# Mutational analysis of an antibody Fv designed against acyl carrier protein

Target, acyl carrier protein from the Terrabacteria group: MIFERVRDIIIKQLEVNEDIVKMETSFTDDLDVDSLTLIELIADFEDEFGIEIEEDKLEDMKTVKDVVDYLEAL

Starting Fv, numbered sequentially along each chain: VH: EVTLKESGPALVKPTQTLTLTCTFSGFSLKKSIRGAGWIRQPPGKALEWLANIIVFDDKLYNPSLKNRLTISKDTSKNQVVLTMTNMDPVDTATYYCARMWRRYFDVWGQGTMVTVSS VL: DIQMTQSPSSLSASVGDRVTITCLASEDISNKLAWYQQKPGKAPKLLIYAADKLQSGVPSRFSGSGSGTDYTLTISSLQPEDFATYYCQQYYGTSLTFGGGTKVEIK

Predicted structure:
């Protein structure tokens, strides 16, 4: 459920195939996400889940799994 | 309620360095991915973007201002600071700080007028 | 830099008029466009983001439209409090640029 909502945001925002977005997918290494693109992506996550993500927590979010784990721990 | 307040000198002499501080209230720079930026407006003229600072201390500057600008943030004081070197009378303007959301500016300070004159 | 050409530079209108302001970008900006209202002596206020999305608290008489390089702000029925200068701003590029502004005056 959470993974699928996160994946759908990534697919829409980055215009990538569903197949490449997995729990182990790296934002920088696999998706080539830079800081500006990351801001857009995280803003979409905040809107979808009704939260504010702290910057220091964001530094630890390297993969899709890191985002999903953070959201599930809320 | 999020508010921003610019502070700094109203009068600067040519060649001096301007330092402006933006203080956030009702919003934490430490806890949020939202950025901050500086925009100026000469009297009777259009808005001109100067600089912004975003997540991971990434900084973007107006390229026409050729290394005259430095932006930094101090999360312990909830402040963003702009430094502009080698001030000239053409830099006379109202200087605004603003909170940046997705690269547009959703909350603005009231602005501070800076006059550059001998 | 992406240049924003805003037109007209000024216009005169009466209360109740439909007002249209245009911004042209020097390249496709993919709807990454904001509109601001500025009254004399005041800071700008965000009206529209993402070309057509109304900021919270902004009256519904304001609307945005357009795509690609061509964008429009419309005020469907001008009110006394709408006499102001309006700016567009693109946020597609790494540099942020504003249009030159459109002053809306009482006829």
């Amino acid at each position: 459920m959470i993974f699928e909502r996160v994946r759908d945001i990534i697919i829409k925002q980055l215009e990538v195939n569903e197949d490449i977005v997995k729990m182990e997918t790296s934002f920088t290494d696999d998706l080539d996400v830079d800081s500006l693109t990351l801001i857009e992506l995280i803003a979409d996550f905040e809107d979808e889940f009704g939260i504010e993500i702290e910057e220091d927590k964001l530094e630890d979010m390297k993969t899709v799994k890191d985002v999903v784990d953070y959201l599930e721990a809320l | 309620e999020v508010t921003l307040k610019e502070s700094g000198p109203a009068l600067v002499k040519p060649t001096q360095t301007l330092t402006l501080t933006c203080t956030f209230s009702g919003f934490s720079l430490k806890k949020s991915i939202r950025g901050a930026g500086w925009i100026r407006q000469p009297p009777g003229k259009a808005l001109e973007w100067l600089a912004n600072i975003i997540v991971f201390d990434d900084k973007l500057y107006n390229p026409s201002l050729k290394n005259r600008l430095t932006i930094s943030k101090d999360t312990s004081k909830n402040q963003v600071v702009l430094t502009m070197t080698n001030m000239d009378p053409v830099d006379t303007a109202t200087y605004y700080c603003a909170r940046m959301w997705r690269r547009y500016f959703d909350v603005w300070g009231q602005g501070t007028m800076v006059t550059v004159s001998s | 830099d992406i240049q924003m050409t805003q037109s007209p530079s000024s216009l005169s209108a009466s209360v109740g008029d439909r007002v249209t302001i245009t911004c042209l970008a020097s390249e496709d900006i993919s709807n990454k466009l904001a509109w601001y209202q500025q009254k004399p002596g005041k800071a700008p206020k965000l009206l529209i983001y993402a070309a057509d999305k109304l900021q919270s608290g902004v009256p519904s008489r304001f609307s945005g439209s357009g795509s690609g390089t061509d964008y429009t702000l419309t005020i469907s029925s001008l009110q006394p409090e709408d006499f102001a200068t309006y700016y567009c701003q693109q946020y597609y590029g790494t540099s942020l640029t504003f249009g030159g502004g459109t002053k809306v005056e009482i006829k």

All structures and outcomes were computed predictions, evaluated at the interface rather than measured.

## Variant 1

Mutating heavy-chain isoleucine 54 to leucine was disfavored by the calculation, so the starting Fv remained the working design. Ile54, in CDR-H2, had rested against target Leu36 and Ile39, whereas the variant could not be placed reliably. Since both side chains are hydrophobic and equal in size, branching probably mattered.

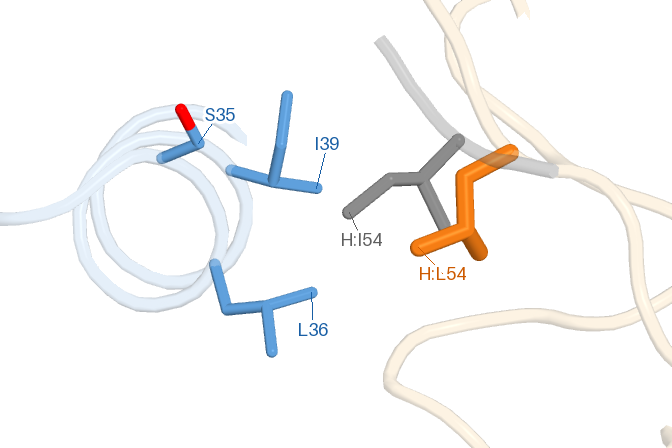
Heavy-chain isoleucine 54 (gray) to leucine (orange), with target Ser35, Leu36 and Ile39 (blue). Each close-up shows one of several predicted models, with close polar atoms joined by dashes; the discussion ignores those that don't recur across predictions.

## Variant 2

Heavy-chain valine 55 to isoleucine outperformed the working design in silico and was kept. Valine had reached only target Ile39, while isoleucine also met Ser35, Leu38, Glu55 and Leu58. The extra carbon apparently filled space over a largely hydrophobic patch.

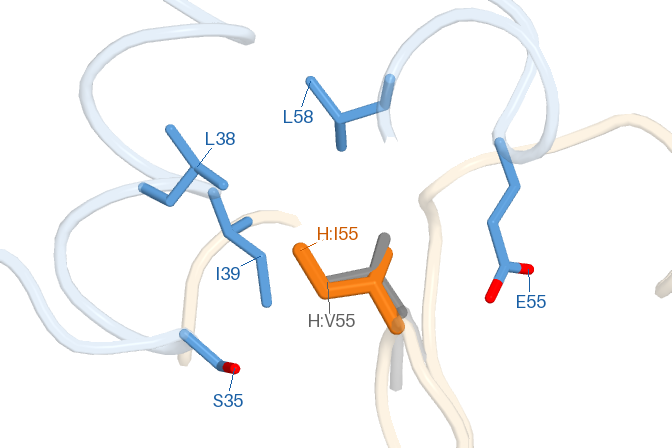
Heavy-chain valine 55 to isoleucine, with target Leu38, Ile39 and Leu58.

## Variant 3

Heavy-chain aspartate 57 to asparagine, with light-chain threonine 94 to alanine, serine 95 to threonine and leucine 96 to serine, was expected to help, and all were retained. Heavy-chain residue 57 still grazed target Glu55. Of the mutated light-chain residues, only Ala94 reached the target, brushing Leu36. Heavy-chain Ile33 gained target Leu58, but the contacts offered no clear explanation.

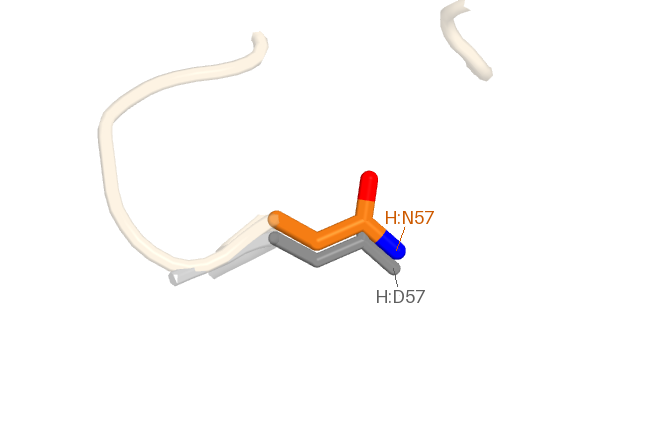
Heavy-chain aspartate 57 to asparagine, with no target residue near enough to show.

## Variant 4

The calculation strongly disfavored combining heavy-chain lysine 31 to glycine, isoleucine 55 to valine, aspartate 58 to glycine and leucine 60 to aspartate. No dependable complex emerged. The mutations shortened residue 55, removed the side chain hydrogen-bonded to target Ser35 and put a charge where leucine had met target Leu36. Any of these could have contributed.

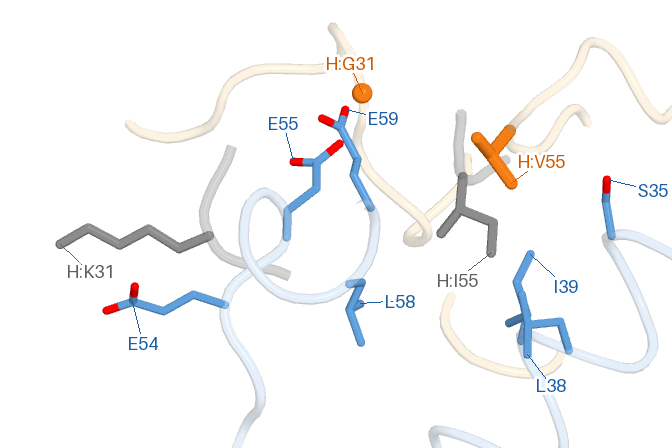
Heavy-chain isoleucine 55 to valine and lysine 31 to glycine, with target Leu38, Ile39, Glu54 and Glu55.

## Variant 5

Heavy-chain aspartate 58 to glutamate and tryptophan 101 to histidine made binding more likely, by the model, and entered the working design. Glutamate preserved the hydrogen bond to target Ser35, while histidine only skimmed target Ala43, where tryptophan had packed. Heavy-chain Ile55 picked up target Leu58, and packing against target Glu40 passed from heavy-chain Arg102, which lost that salt bridge, to Arg103. These mixed changes left the cause unclear.

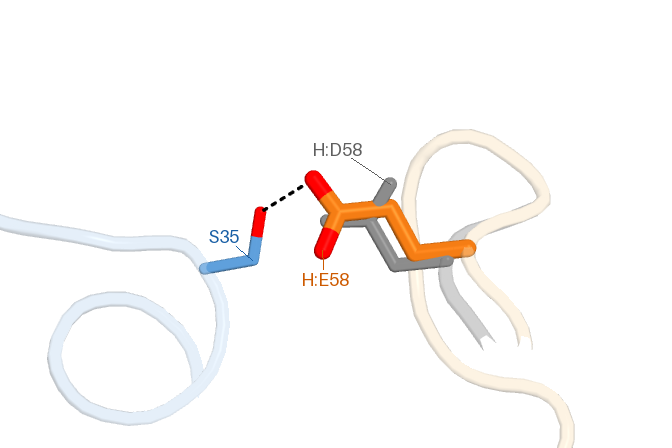
Heavy-chain aspartate 58 to glutamate, with target Ser35.

## Variant 6

Heavy-chain lysine 31 to arginine with arginine 102 to phenylalanine was expected to hurt considerably. Lys31 had lain against target Glu54, and Arg102 had formed salt bridges with target Asp44 and Asp47. The variant's placement was uncertain, plausibly because phenylalanine cannot pair with those acids, although neither mutation was tested alone.

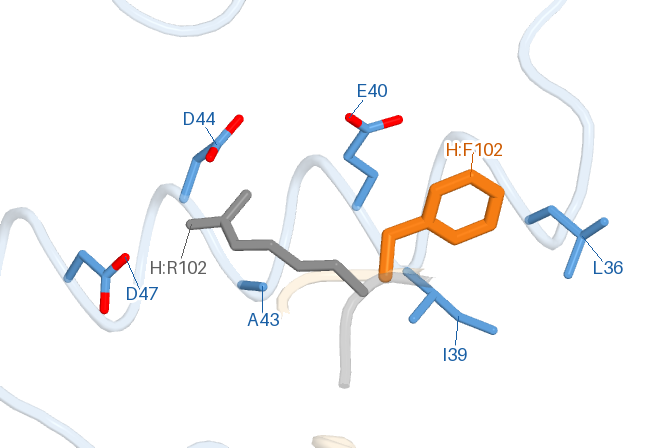
Heavy-chain arginine 102 to phenylalanine, with target Glu40, Asp44 and Asp47.

## Variant 7

Heavy-chain lysine 30 to arginine, isoleucine 33 to threonine and isoleucine 54 to leucine, plus light-chain glycine 93 to valine, underperformed in silico. Heavy-chain residue 33 exchanged target Ala43 and Glu46 for Glu55, residue 54 lost Leu36, and neighboring Ile55 lost Ser35, Glu55 and Leu58. The new arginine and valine made no lasting contact. Looser CDR-H2 packing was a plausible cause, consistent with variant 1.

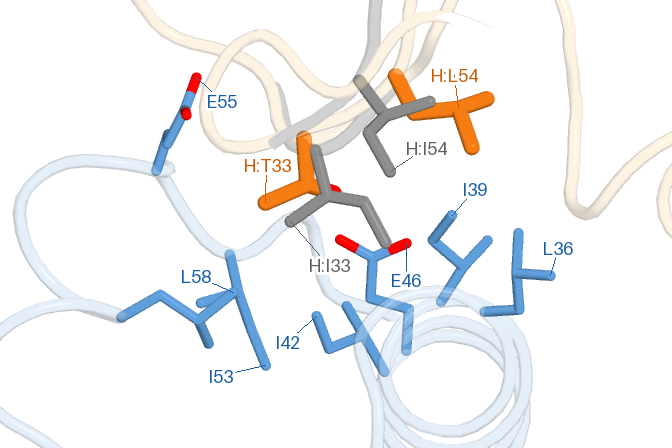
Heavy-chain isoleucine 33 to threonine and isoleucine 54 to leucine, with target Leu36, Ile39, Ile42 and Leu58.

## Variant 8

The calculation favored heavy-chain alanine 36 to proline with arginine 103 to methionine, and both were carried forward. Proline had no stable target contact. Methionine stayed against target Leu36 but gave up Glu40, whose salt bridge with heavy-chain Arg102 returned. A neutral residue may have suited the leucine while freeing Glu40 for Arg102, though proline could also have shaped CDR-H1.

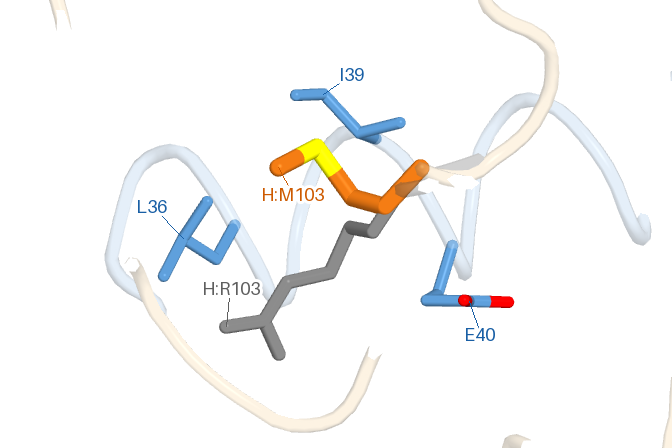
Heavy-chain arginine 103 to methionine, with target Leu36, Ile39 and Glu40.

## Variant 9

With heavy-chain isoleucine 55 to phenylalanine and leucine 60 to tryptophan, the Fv was less likely to bind, by the model. Phenylalanine traded target Ser35 for Glu55, and tryptophan covered target Leu36 and Ile39, where leucine had only grazed Leu36. However, heavy-chain Phe56 lost target Leu38, suggesting that the added bulk disturbed neighboring packing.

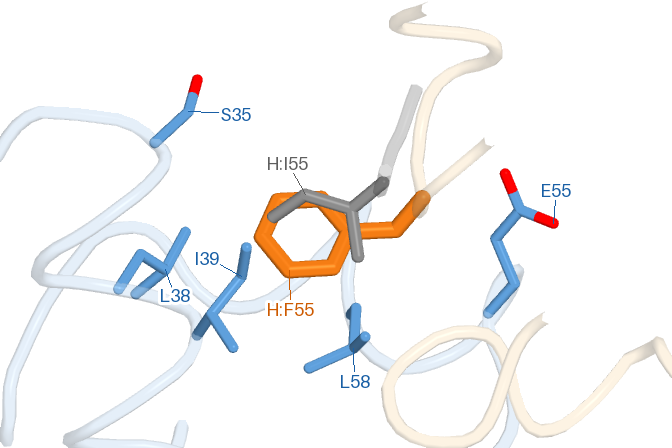
Heavy-chain isoleucine 55 to phenylalanine, with target Ser35, Leu38, Ile39 and Leu58.

## Variant 10

Heavy-chain isoleucine 33 to phenylalanine with isoleucine 54 to serine greatly underperformed in silico. Ile33 had contacted target Ile42, Glu55 and Leu58, and Ile54 had covered Ile39, but the variant gave no trustworthy arrangement. Crowding by the ring, or loss of hydrophobic surface with serine, may have been responsible.

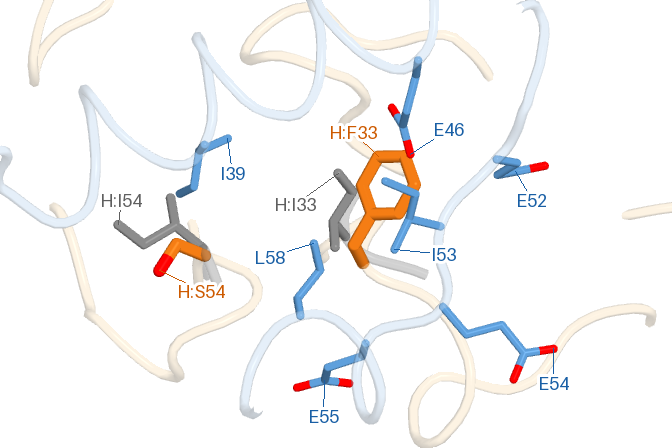
Heavy-chain isoleucine 33 to phenylalanine and isoleucine 54 to serine, with target Ile39, Glu55 and Leu58.

## Variant 11

Reverting heavy-chain glutamate 58 to aspartate and histidine 101 to tryptophan was expected to hurt. Either acid hydrogen-bonded to target Ser35, and tryptophan sat against target Ala43, where histidine had made only light contact. The contacts did not explain the result, but it agreed with variant 5.

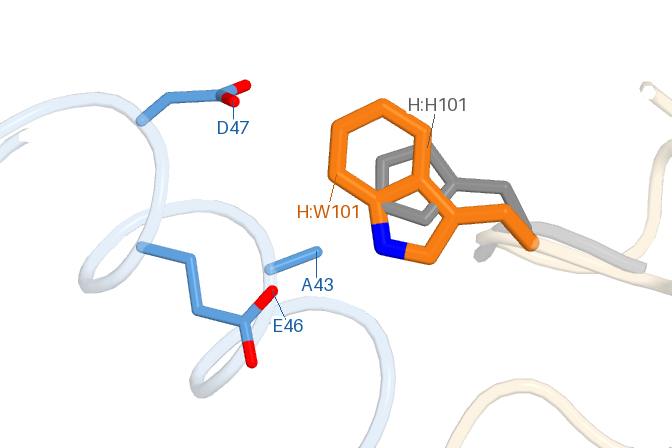
Heavy-chain histidine 101 to tryptophan, with target Ala43, Glu46 and Asp47.

## Variant 12

By the model, heavy-chain lysine 31 to arginine and isoleucine 54 to methionine made binding much less likely. Arginine gained a salt bridge with target Glu54, but the backbone hydrogen bond to Glu55 disappeared. Methionine retained target Ile39, while heavy-chain Ile55 lost Ser35. The new charge pair apparently could not offset an altered fit of the loops.

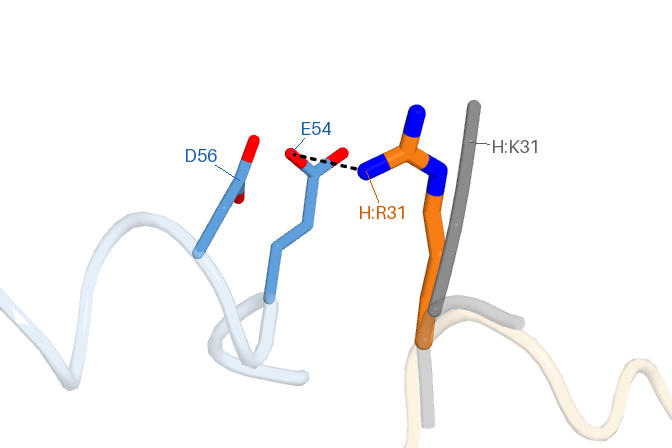
Heavy-chain lysine 31 to arginine, with target Glu54 and Asp56.

## Variant 13

Heavy-chain leucine 60 to isoleucine with arginine 102 to proline was disfavored by the calculation. Residue 60 remained in marginal contact with target Leu36. Proline lay against target Ile39, Glu40 and Ala43, but lacked arginine's salt bridges to Glu40, Asp44 and Asp47 and its hydrogen bond to the Ala43 backbone. Packing alone was probably a poor substitute.

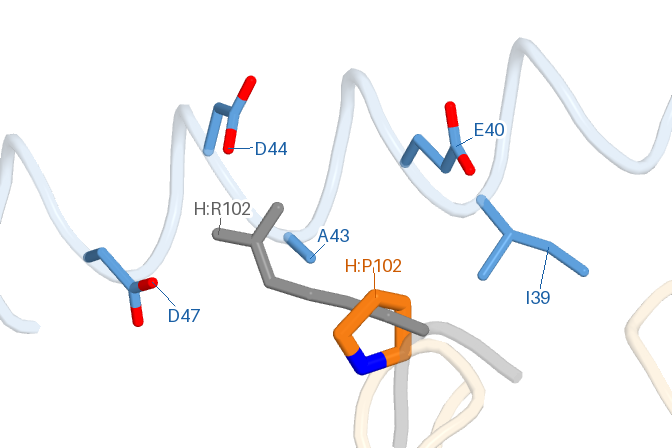
Heavy-chain arginine 102 to proline, with target Glu40, Ala43, Asp44 and Asp47.

## Variant 14

Heavy-chain isoleucine 33 to valine and methionine 100 to leucine outperformed the working design in silico and were adopted. Valine kept target Glu55 and Leu58 but released Ile42, and heavy-chain Arg102 lost its hydrogen bond to target Ala43. Residue 100 made no persistent target contact in either form, so the contacts did not account for the gain.

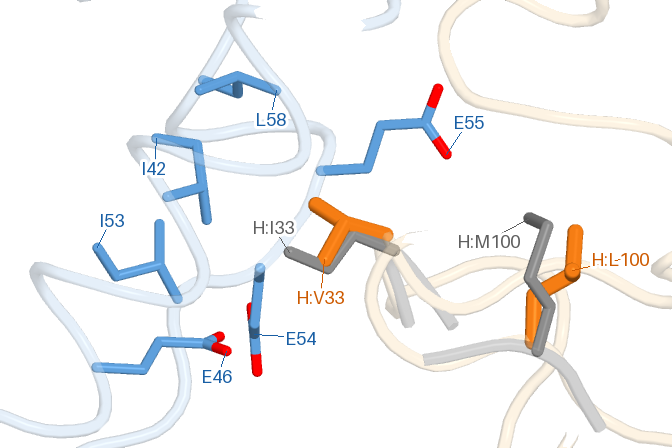
Heavy-chain isoleucine 33 to valine and methionine 100 to leucine, with target Ile42, Glu55 and Leu58.

## Variant 15

Heavy-chain arginine 102 to glutamate with light-chain glycine 93 to serine was expected to hurt substantially. The arginine's salt bridges vanished, and glutamate sat close to target Glu40, against which light-chain Lys32 no longer packed. Serine, like glycine, merely brushed target Leu36, making charge reversal the likelier cause.

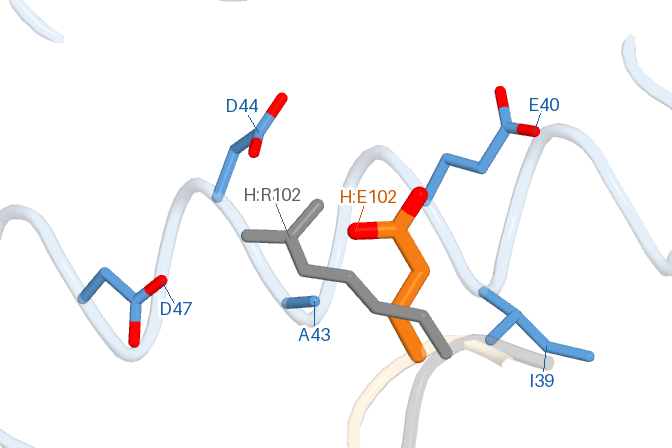
Heavy-chain arginine 102 to glutamate, with target Glu40, Asp44 and Asp47.

## Variant 16

Heavy-chain arginine 34 to tyrosine and arginine 102 to histidine were strongly disfavored by the calculation. Tyrosine turned a faint contact with target Glu46 into a hydrogen bond, but histidine retained only target Ala43. Heavy-chain Lys31 also lost its backbone bond to target Glu55, and heavy-chain Phe56 lost target Leu58. Histidine, shorter and mostly neutral, probably could not replace arginine among the acids.

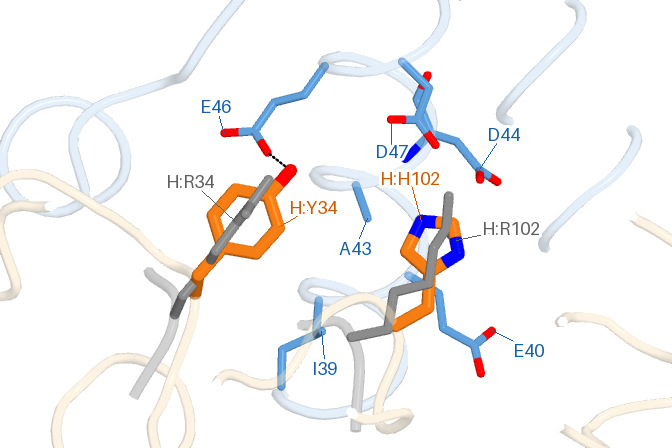
Heavy-chain arginine 102 to histidine and arginine 34 to tyrosine, with target Glu40, Asp44, Glu46 and Asp47.

## Variant 17

Heavy-chain serine 32 to arginine, valine 33 to asparagine, phenylalanine 56 to asparagine and arginine 102 to tyrosine underperformed by a wide margin in silico. The complex could not be modelled with confidence. Val33 had met target Glu55 and Leu58, and Phe56 had covered Leu38, Leu58 and Glu59. Making both polar while removing the charge at 102 plausibly undermined packing and salt bridges together.

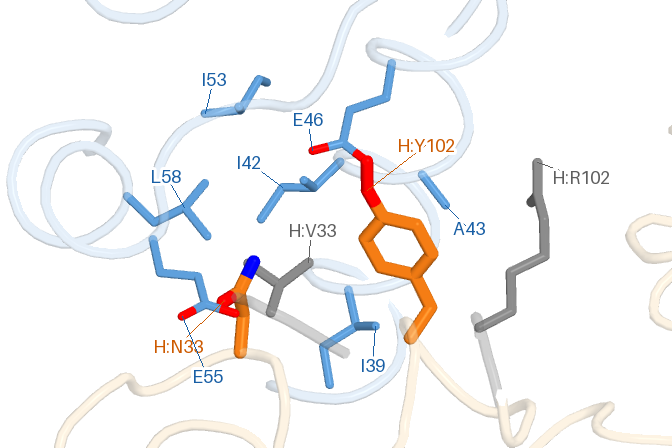
Heavy-chain arginine 102 to tyrosine and valine 33 to asparagine, with target Ile39, Ala43, Glu55 and Leu58.

## Final design and target preferences

The best design combined variants 2, 3, 5, 8 and 14 and was, by the model, far more likely to bind than the starting Fv.

Final sequence: VH: EVTLKESGPALVKPTQTLTLTCTFSGFSLKKSVRGPGWIRQPPGKALEWLANIIIFNEKLYNPSLKNRLTISKDTSKNQVVLTMTNMDPVDTATYYCARLHRMYFDVWGQGTMVTVSS VL: DIQMTQSPSSLSASVGDRVTITCLASEDISNKLAWYQQKPGKAPKLLIYAADKLQSGVPSRFSGSGSGTDYTLTISSLQPEDFATYYCQQYYGATSTFGGGTKVEIK

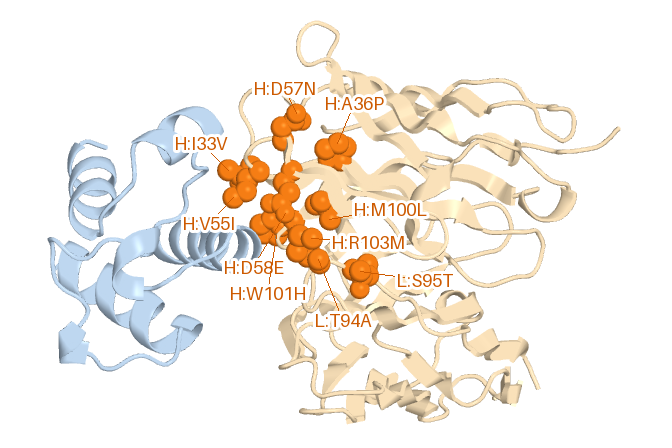
The final complex, with the target pale blue, the Fv pale orange and side chains differing from the start as orange spheres.

The predictions favored positive charge facing the target's acidic helix. Heavy-chain Arg102 paired with target Glu40, Asp44 and Asp47, and light-chain Lys32 also paired with Glu40. Every variant replacing Arg102 was disfavored, although each carried other mutations.

Over target Leu36, Leu38, Ile39 and Leu58, they favored closely fitting hydrophobic heavy-chain residues: beta-branched Val33, Ile54 and Ile55, aromatic Phe56 and flexible Met103. Only the preferences at 54 and 55 were tested in isolation. Hydrogen bonds completed the interface, from heavy-chain Glu58 to target Ser35 and through backbone links between heavy-chain Lys31 and Phe56 and target Glu55.

On the heavy chain, the predictions argued against neutral or acidic residues at 102 and against replacing Ile54. More tentatively, they disfavored replacing Lys31, adding aromatic bulk at 33, 55 or 60, and making the hydrophobic positions polar.